# Reshaping a minibinder against ribosome hibernation promoting factor

The starting design is a 76-residue minibinder that lays two helices against a largely helical face of ribosome hibernation promoting factor from Francisellaceae. All structures and binding effects described here are computed, not measured.

Target sequence: MNIQITGRHVEVTDSIKNYVNEKVGKVEHYFDNITSTKVILDVEKDHQVAEAIVTVPGSEFVAKAEDKDLYAAIDMLEDKLARQLKKHKDKMRCNHGE

Starting binder sequence: GLSLKEQKQAVRRAQRAMFRATDAIMALLKRMLKENPGRRRELERAMRMTKRAHEGMMKFLSGLEDMVVEAMDALD

Structure prediction before any mutation:
């Protein structure tokens, strides 16, 4: 998966890039048809912010998480994305029978 | 005992600590290299060893997290 990573008020170091790829890259475990993934890292007031925009055919999923620790924000972002994508996949299965 | 959710979070705390530790060690080695250019070969080897150790531990911790997540999914 090719993840576009943008830092707004935060330097995207190699460590941060690798962590994003490790964590957000796992969303393919939950959903097969991802066409693009963008991650935006920022600082809002005193919090580190991680936002993701995941595109699949016909839909776009946006998740945002924040924490005092950027790596923890990225962990939370993965959880939010996984929940949305799993729910979308389950909805697709429920629609096939009618 | 720890719940599966608590186990997942414990693995994640370990992952974050490993990334922070690797960053600190690499920053120290780069500073030592700037201050001690005659030790370049030794310090560059230490940097490579640090990266290798990090990759190994992260592969292990990622596998542990995957095991916990798979167990959590099986309960759904």
């Amino acid at each position: 998966m090719n993840i576009q990573i943008t830092g707004r008020h935060v330097e995207v170091t190699d460590s941060i890039k690798n962590y994003v790829n490790e964590k957000v890259g796992k969303v393919e475990h939950y959903f097969d048809n991802i066409t693009s993934t963008k991650v935006i890292l920022d600082v809002e007031k005193d919090h580190q912010v991680a936002e993701a925009i995941v595109t699949v055919p016909g839909s776009e999923f946006v998740a945002k998480a924040e924490d005092k620790d950027l790596y923890a924000a990225i962990d939370m972002l993965e959880d939010k994305l996984a929940r949305q994508l799993k729910k979308h996949k389950d909805k697709m299965r429920c629609n096939h029978g009618e | 005992g720890l719940s599966l959710k608590e186990q997942k979070q414990a693995v994640r705390r370990a992952q974050r600590a490993m990334f922070r530790a690797t960053d600190a060690i690499m920053a120290l080695l780069k500073r030592m290299l700037k201050e001690n250019p005659g030790r370049r070969r030794e310090l560059e080897r230490a940097m490579r060893m640090t990266k290798r150790a990090h990759e190994g531990m992260m592969k292990f911790l990622s596998g542990l997290e995957d095991m916990v997540v798979e167990a959590m999914d099986a309960l759904d």

On the first helix, binder K8, R12, R16 and R20 form salt bridges with an acidic stretch made of target D69, D75, E78 and D79. Binder R16 and F19 rest against target Y19 and Y71, while binder D23 hydrogen-bonds to target S15. On the second helix, binder S62, E65 and D66 face a charged patch around target E22, K23 and K26. Each mutant is made from, and compared with, the best design so far, called the parent.

## R to L at position 16

With R to L at position 16, the binder's predicted hold on the target loosens sharply. Binder R16 lies against target Y19, Y71 and A72 and pairs with target D75. Leucine is hydrophobic but offers that carboxylate no polar partner, a plausible cause, although the mutant cannot be placed reliably on the target. The parent stays.

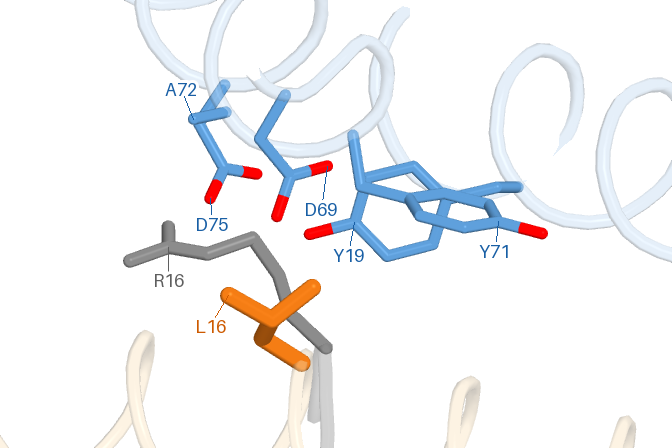
R to L at position 16, with the old side chain gray, the new one orange, and target Y19, D69, Y71, A72 and D75 blue. Here and below, any dashes link polar atoms that lie close in one sampled model; the discussion ignores those that don't recur across predictions.

## D to R at position 23 and E to F at position 65

The takeaway for D to R at position 23 with E to F at position 65 is that predicted binding deteriorates greatly. In the parent, binder D23 hydrogen-bonds to target S15, and binder E65 pairs with target K23 and K26. Both carboxylates are removed, and no dependable binding geometry emerges. Either replacement could be responsible, and neither is kept.

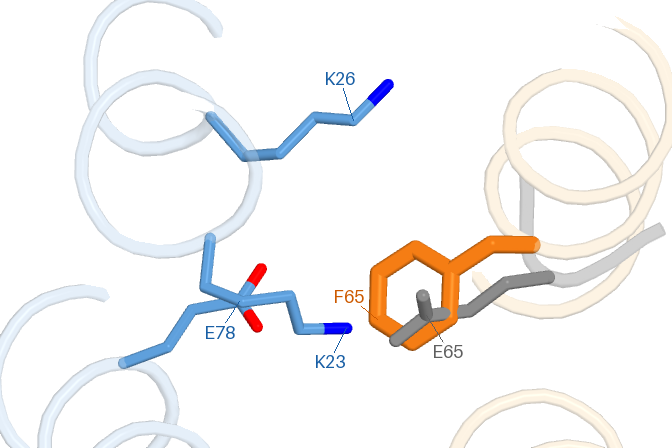
E to F at position 65, beside target K23, K26 and E78.

## R to Q at position 12

R to Q at position 12 is predicted to disfavor complex formation. Binder R12 forms salt bridges with target D75, E78 and D79 and hydrogen-bonds to the backbone of that D75. The mutant's placement is uncertain, but a shorter, neutral glutamine presumably serves this acidic cluster poorly. Arginine remains.

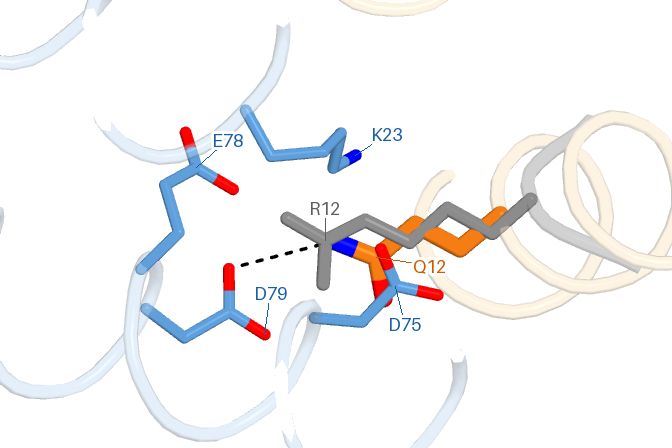
R to Q at position 12, with target K23, D75, E78 and D79.

## F to I at position 19

For F to I at position 19, the computed binding outlook is positive. Binder F19 touches target N18, Y19 and Y71. Isoleucine keeps the tyrosine contacts, and binder M58 now reaches target Y19 as well. The smaller side chain may let the surfaces settle together more closely. This mutant becomes the parent.

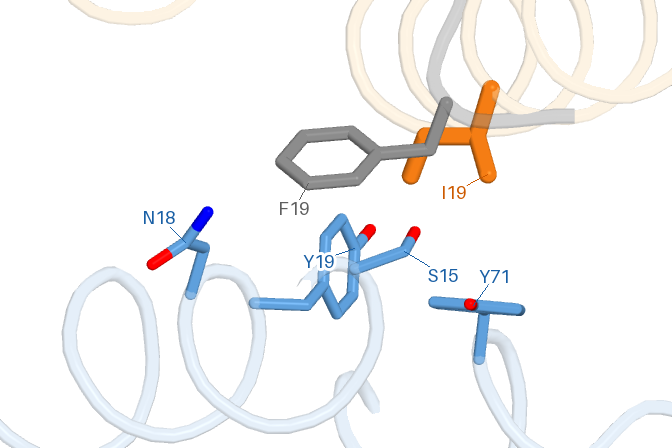
F to I at position 19, among target S15, N18, Y19 and Y71.

## I to N at position 19

Incorporating I to N at position 19 is expected to reduce affinity. Asparagine still meets target Y71 but leaves target Y19, and binder S62 loses its hydrogen bond to target K26. New contacts, including a hydrogen bond from binder D23 to target Y71 and a salt bridge from binder K51 to target D14, apparently do not compensate. The parent keeps isoleucine.

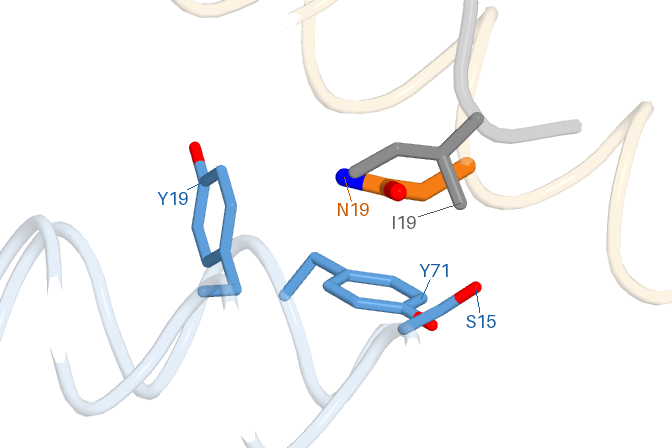
I to N at position 19, near target S15, Y19 and Y71.

## Q to Y at position 15 and I to L at position 19

The model suggests that Q to Y at position 15 with I to L at position 19 leaves affinity far lower than before. Binder Q15 hydrogen-bonds to target K23, while binder I19 sits against target Y19 and Y71. A bulky ring or altered branching might disturb this fit, but the mutant complex is too uncertain to show how. Both replacements are dropped.

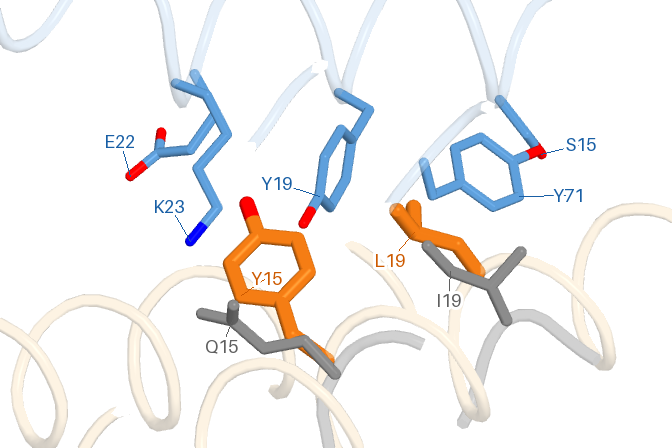
Q to Y at position 15 and I to L at position 19, with target S15, Y19, E22, K23 and Y71.

## R to H at position 16

With R to H at position 16, the modelled hold on the target tightens. In this parent, binder R16 touches target Y71 and A72 and forms a salt bridge with target D75. Histidine keeps that packing, hydrogen-bonds to D75 instead, and adds packing and a hydrogen bond with target Y19. Elsewhere, binder D23 gains a hydrogen bond to target S15, and the backbone of binder S62 gains one to target K26.

A compact polar ring seems well suited to a site bordered by tyrosines and a carboxylate. The new parent carries H16 and I19.

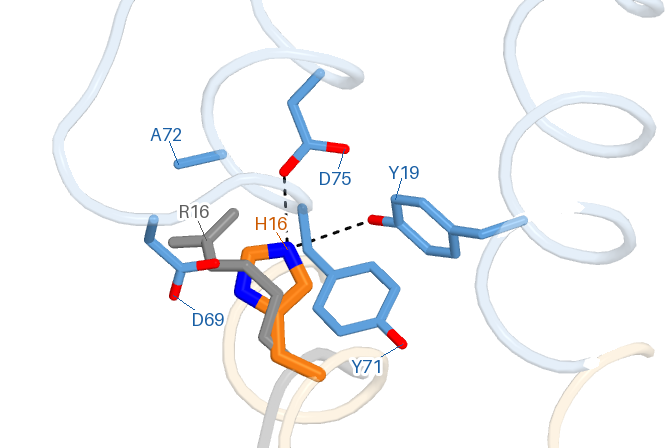
R to H at position 16, among target Y19, D69, Y71, A72 and D75.

## D to E at position 23 and E to R at position 65

For D to E at position 23 with E to R at position 65, the takeaway is that computed binding deteriorates. The longer binder E23 only grazes target S15 and Y71, losing aspartate's hydrogen bond to the serine. Binder R65 turns repulsion from target E78 into a salt bridge, but also turns a salt bridge with target K23 into repulsion. The two effects cannot be separated, and the parent stands.

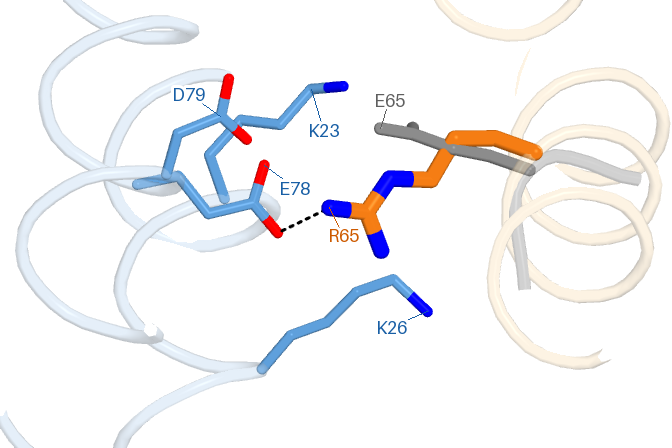
E to R at position 65, with target K23, K26, E78 and D79.

## K to N at position 8 and D to Q at position 23

K to N at position 8 with D to Q at position 23 likely disfavors complex formation, according to the prediction. Binder N8 lacks lysine's salt bridge to target D79, and binder Q23 merely brushes target S15 and Y71. As with glutamate, the extra length at position 23 may spoil the hydrogen bond to the serine, though the lost salt bridge could matter as much. Neither replacement is retained.

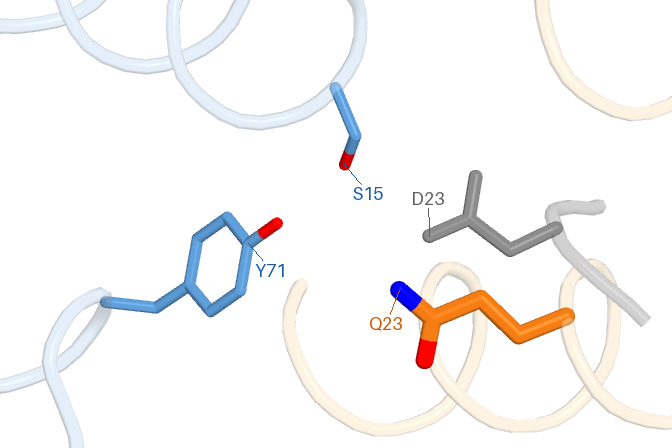
D to Q at position 23, beside target S15 and Y71.

## I to N at position 19, alongside H16

For I to N at position 19 in the H16 parent, the predicted binding outlook is strongly negative. Asparagine exchanges contact with target Y19 for target S15 while staying against target Y71. Binder D23 gains a hydrogen bond to that Y71, but binder S62 loses its side-chain and backbone bonds to target K26. These losses, with the reduced hydrophobic contact, may outweigh the gain in this setting. The parent is unchanged.

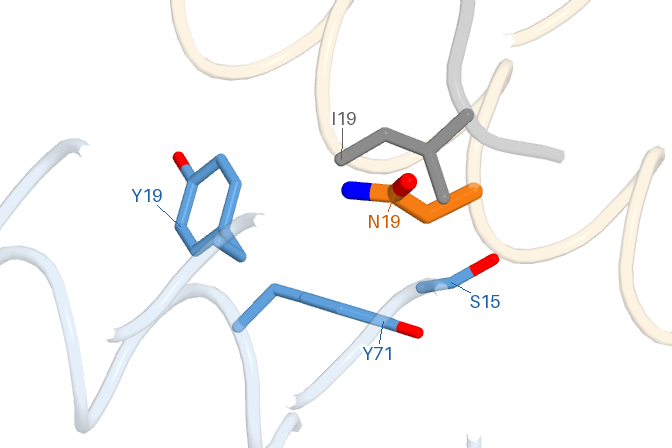
I to N at position 19, with target S15, Y19 and Y71.

## R to K at position 31

Incorporating R to K at position 31 is not expected to alter affinity appreciably. Neither side chain makes lasting contact with the target, and the positive charge is conserved, which probably explains the indifference. The parent keeps R31.

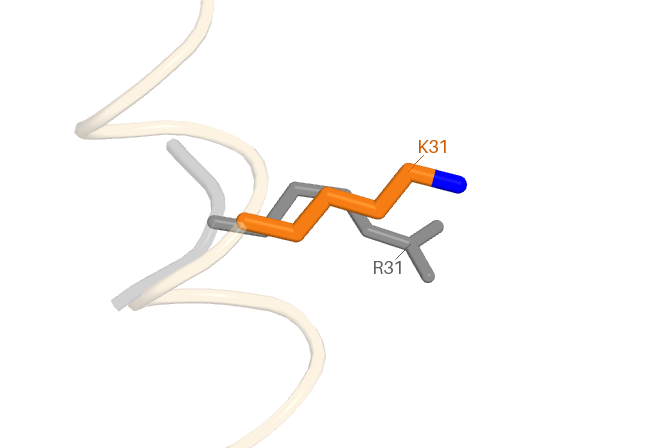
R to K at position 31, with no target residue near enough to be drawn.

## H to M at position 16 and I to Y at position 19

The model suggests that H to M at position 16 with I to Y at position 19 leaves affinity much lower. Methionine cannot reproduce the hydrogen bonds from binder H16 to target Y19 and D75, and a tyrosine may crowd the spot where binder I19 meets target Y19 and Y71. Both explanations are tentative, since no reliable bound arrangement is found. The mutant is set aside.

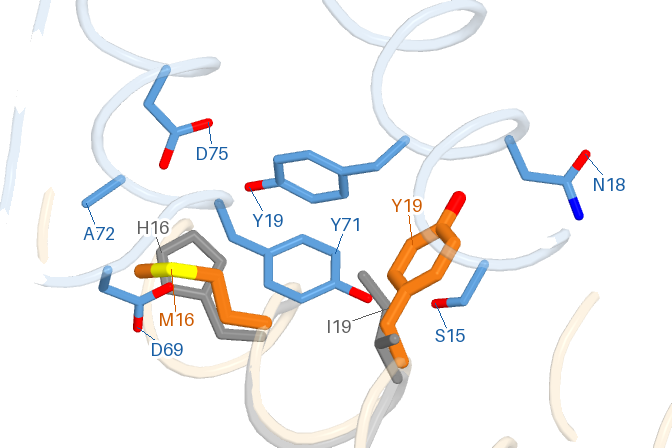
H to M at position 16 and I to Y at position 19, among target S15, N18, Y19, D69, Y71, A72 and D75.

## S to P at position 62

With S to P at position 62, the predicted hold loosens drastically. Binder S62 hydrogen-bonds to target E22 and K26. Proline has neither a hydroxyl nor a backbone amide hydrogen, so it may both remove those bonds and bend the second helix. How this mutant would sit is unresolved, and serine stays.

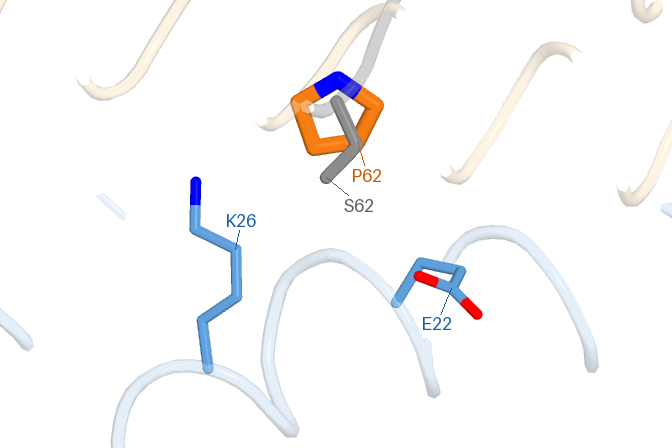
S to P at position 62, next to target E22 and K26.

## I to N at position 19 and H to N at position 54

The takeaway for I to N at position 19 with H to N at position 54 is that predicted binding improves. Binder N19 again trades target Y19 for S15 while keeping Y71, and binder S62 again releases target K26. Binder N54 lightly touches target S15, where histidine has no stable contact. Binder D23 bonds to target Y71 as in the other N19 mutants, but now also nestles against target T13 and hydrogen-bonds to it.

Because N19 alone fares far worse in the same parent, the replacement at position 54 makes the difference here, perhaps by leaving room for a closer approach to the target's T13 loop. Whether N54 would help without N19 is untested. Both join H16 in the new parent.

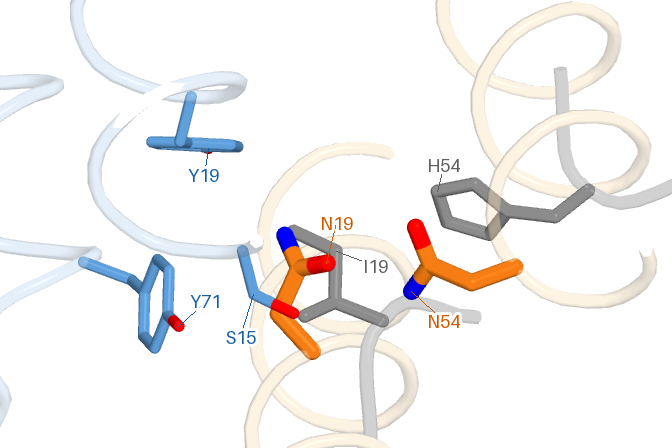
I to N at position 19 and H to N at position 54, with target S15, Y19 and Y71.

## Q to R at position 15 and M to A at position 67

Q to R at position 15 with M to A at position 67 is predicted to favor complex formation. Binder Q15 lies against target Y19 and hydrogen-bonds to it and to target K23. Arginine keeps the packing and exchanges those bonds for a salt bridge with target E22, despite the like charge of K23 nearby. Target Y19 also loses its hydrogen bond with binder H16 and its contact with binder M58.

Binder position 67 has no persistent target contact before or after, so the salt bridge is a tempting explanation, but an indirect effect of alanine cannot be excluded. Both replacements are carried forward.

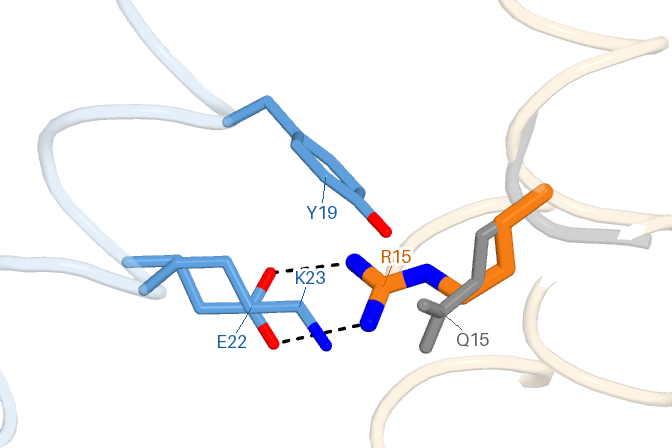
Q to R at position 15, beside target Y19, E22 and K23.

## D to Q at position 66

For D to Q at position 66, the computed binding outlook is roughly neutral. The salt bridge from binder D66 to target K26 becomes a hydrogen bond, suggesting that a neutral polar partner serves this lysine about as well. The parent retains D66.

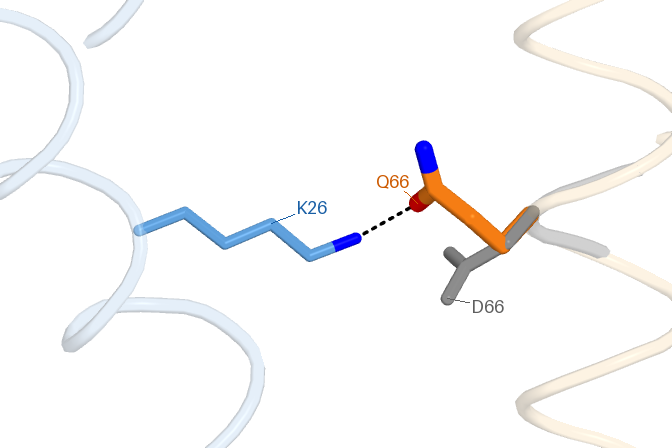
D to Q at position 66, next to target K26.

## R to A at position 12

Incorporating R to A at position 12 is expected to reduce affinity. Alanine scarcely reaches target D75, and arginine's salt bridges to target D75, E78 and D79 disappear, as does the one between binder D66 and target K26. Renewed interactions of binder H16 and M58 with target Y19 seem insufficient to repay the loss. The replacement is discarded.

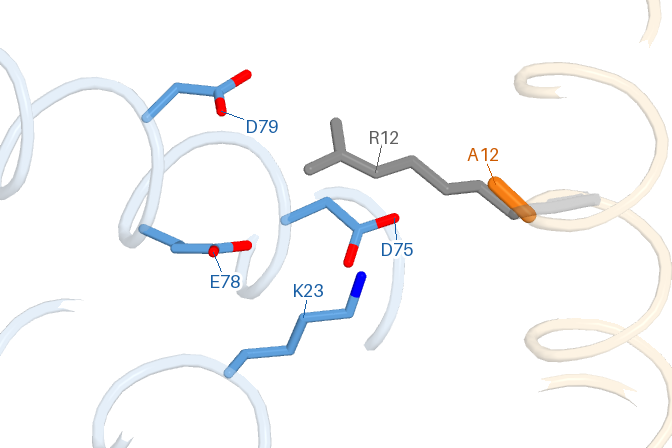
R to A at position 12, with target K23, D75, E78 and D79.

## R to K at position 12

The model suggests that R to K at position 12 leaves affinity lower than before. Lysine still lies against target D75 and near the like charge of target K23, but forms none of arginine's salt bridges. Together with the glutamine and alanine results, this implies that the acidic cluster needs the reach and broad guanidinium group of arginine as well as its charge. Binder R12 stays.

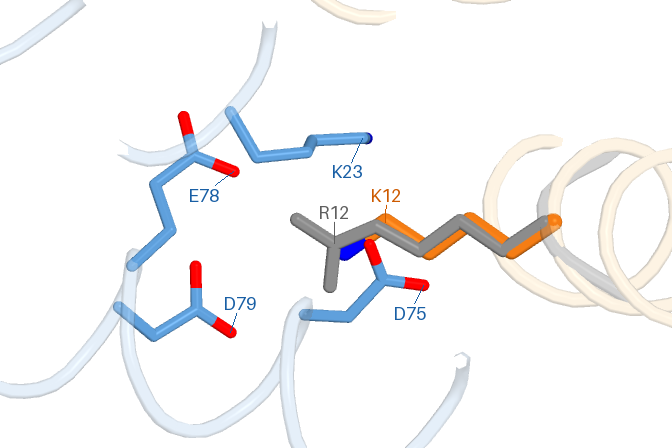
R to K at position 12, near target K23, D75, E78 and D79.

## E to Y at position 65 and D to E at position 66

With E to Y at position 65 and D to E at position 66, the modelled hold loosens greatly. Neither new side chain engages the target steadily, so the salt bridges to target K23 and K26 vanish. Binder R12 also loses target E78 and D79, hinting that the disturbance spreads to the first helix. The parent is kept.

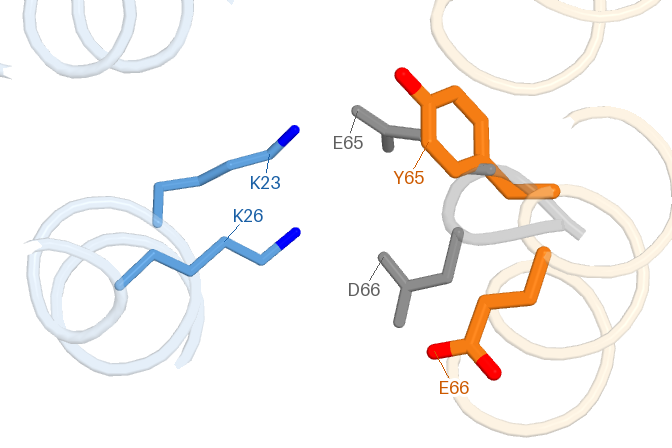
E to Y at position 65 and D to E at position 66, with target K23 and K26.

## The resulting design

The best design combines Q to R at position 15, R to H at position 16, F to N at position 19, H to N at position 54 and M to A at position 67. It is predicted to bind far better than the starting design, and its interface is modelled with confidence.

Final binder sequence: GLSLKEQKQAVRRARHAMNRATDAIMALLKRMLKENPGRRRELERAMRMTKRANEGMMKFLSGLEDAVVEAMDALD

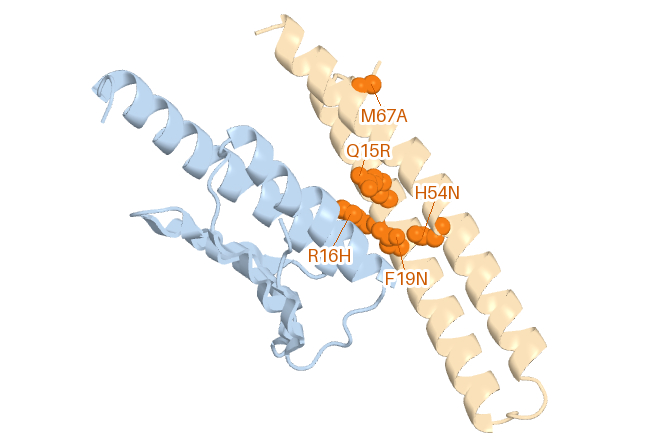
The whole final complex, with the target pale blue, the binder pale orange, and side chains that differ from the start as orange spheres.

## What this target wants from a binder

The predictions favor a first helix that matches the target's acids while fitting around its tyrosines. Binder position 12 prefers arginine for target D75, E78 and D79, and position 16 prefers histidine, which combines packing against target Y71 and A72 with a hydrogen bond to D75. Binder R15, favored together with A67, spans target Y19 and E22. Binder R20, K30 and K51 pair with target D69, E11 and D14 respectively, although their importance is untested.

Near target S15, compact side chains are favored, and they must be chosen together. Isoleucine suits binder position 19 when position 54 is histidine, whereas asparagine comes out ahead only when paired with N54. In that setting, the short binder D23 hydrogen-bonds to target T13, S15 and Y71. On the second helix, the predictions support serine at 62 for target E22, glutamate at 65 for target K23, and aspartate or glutamine at 66 for target K26.

The predictions argue against replacing binder R12, and against leucine at 16 or proline at 62. Longer side chains at 23, aromatic or positive ones at 65, methionine at 16 and tyrosine at 15 or 19 also call for caution, though each appears only in a mutant with a second replacement.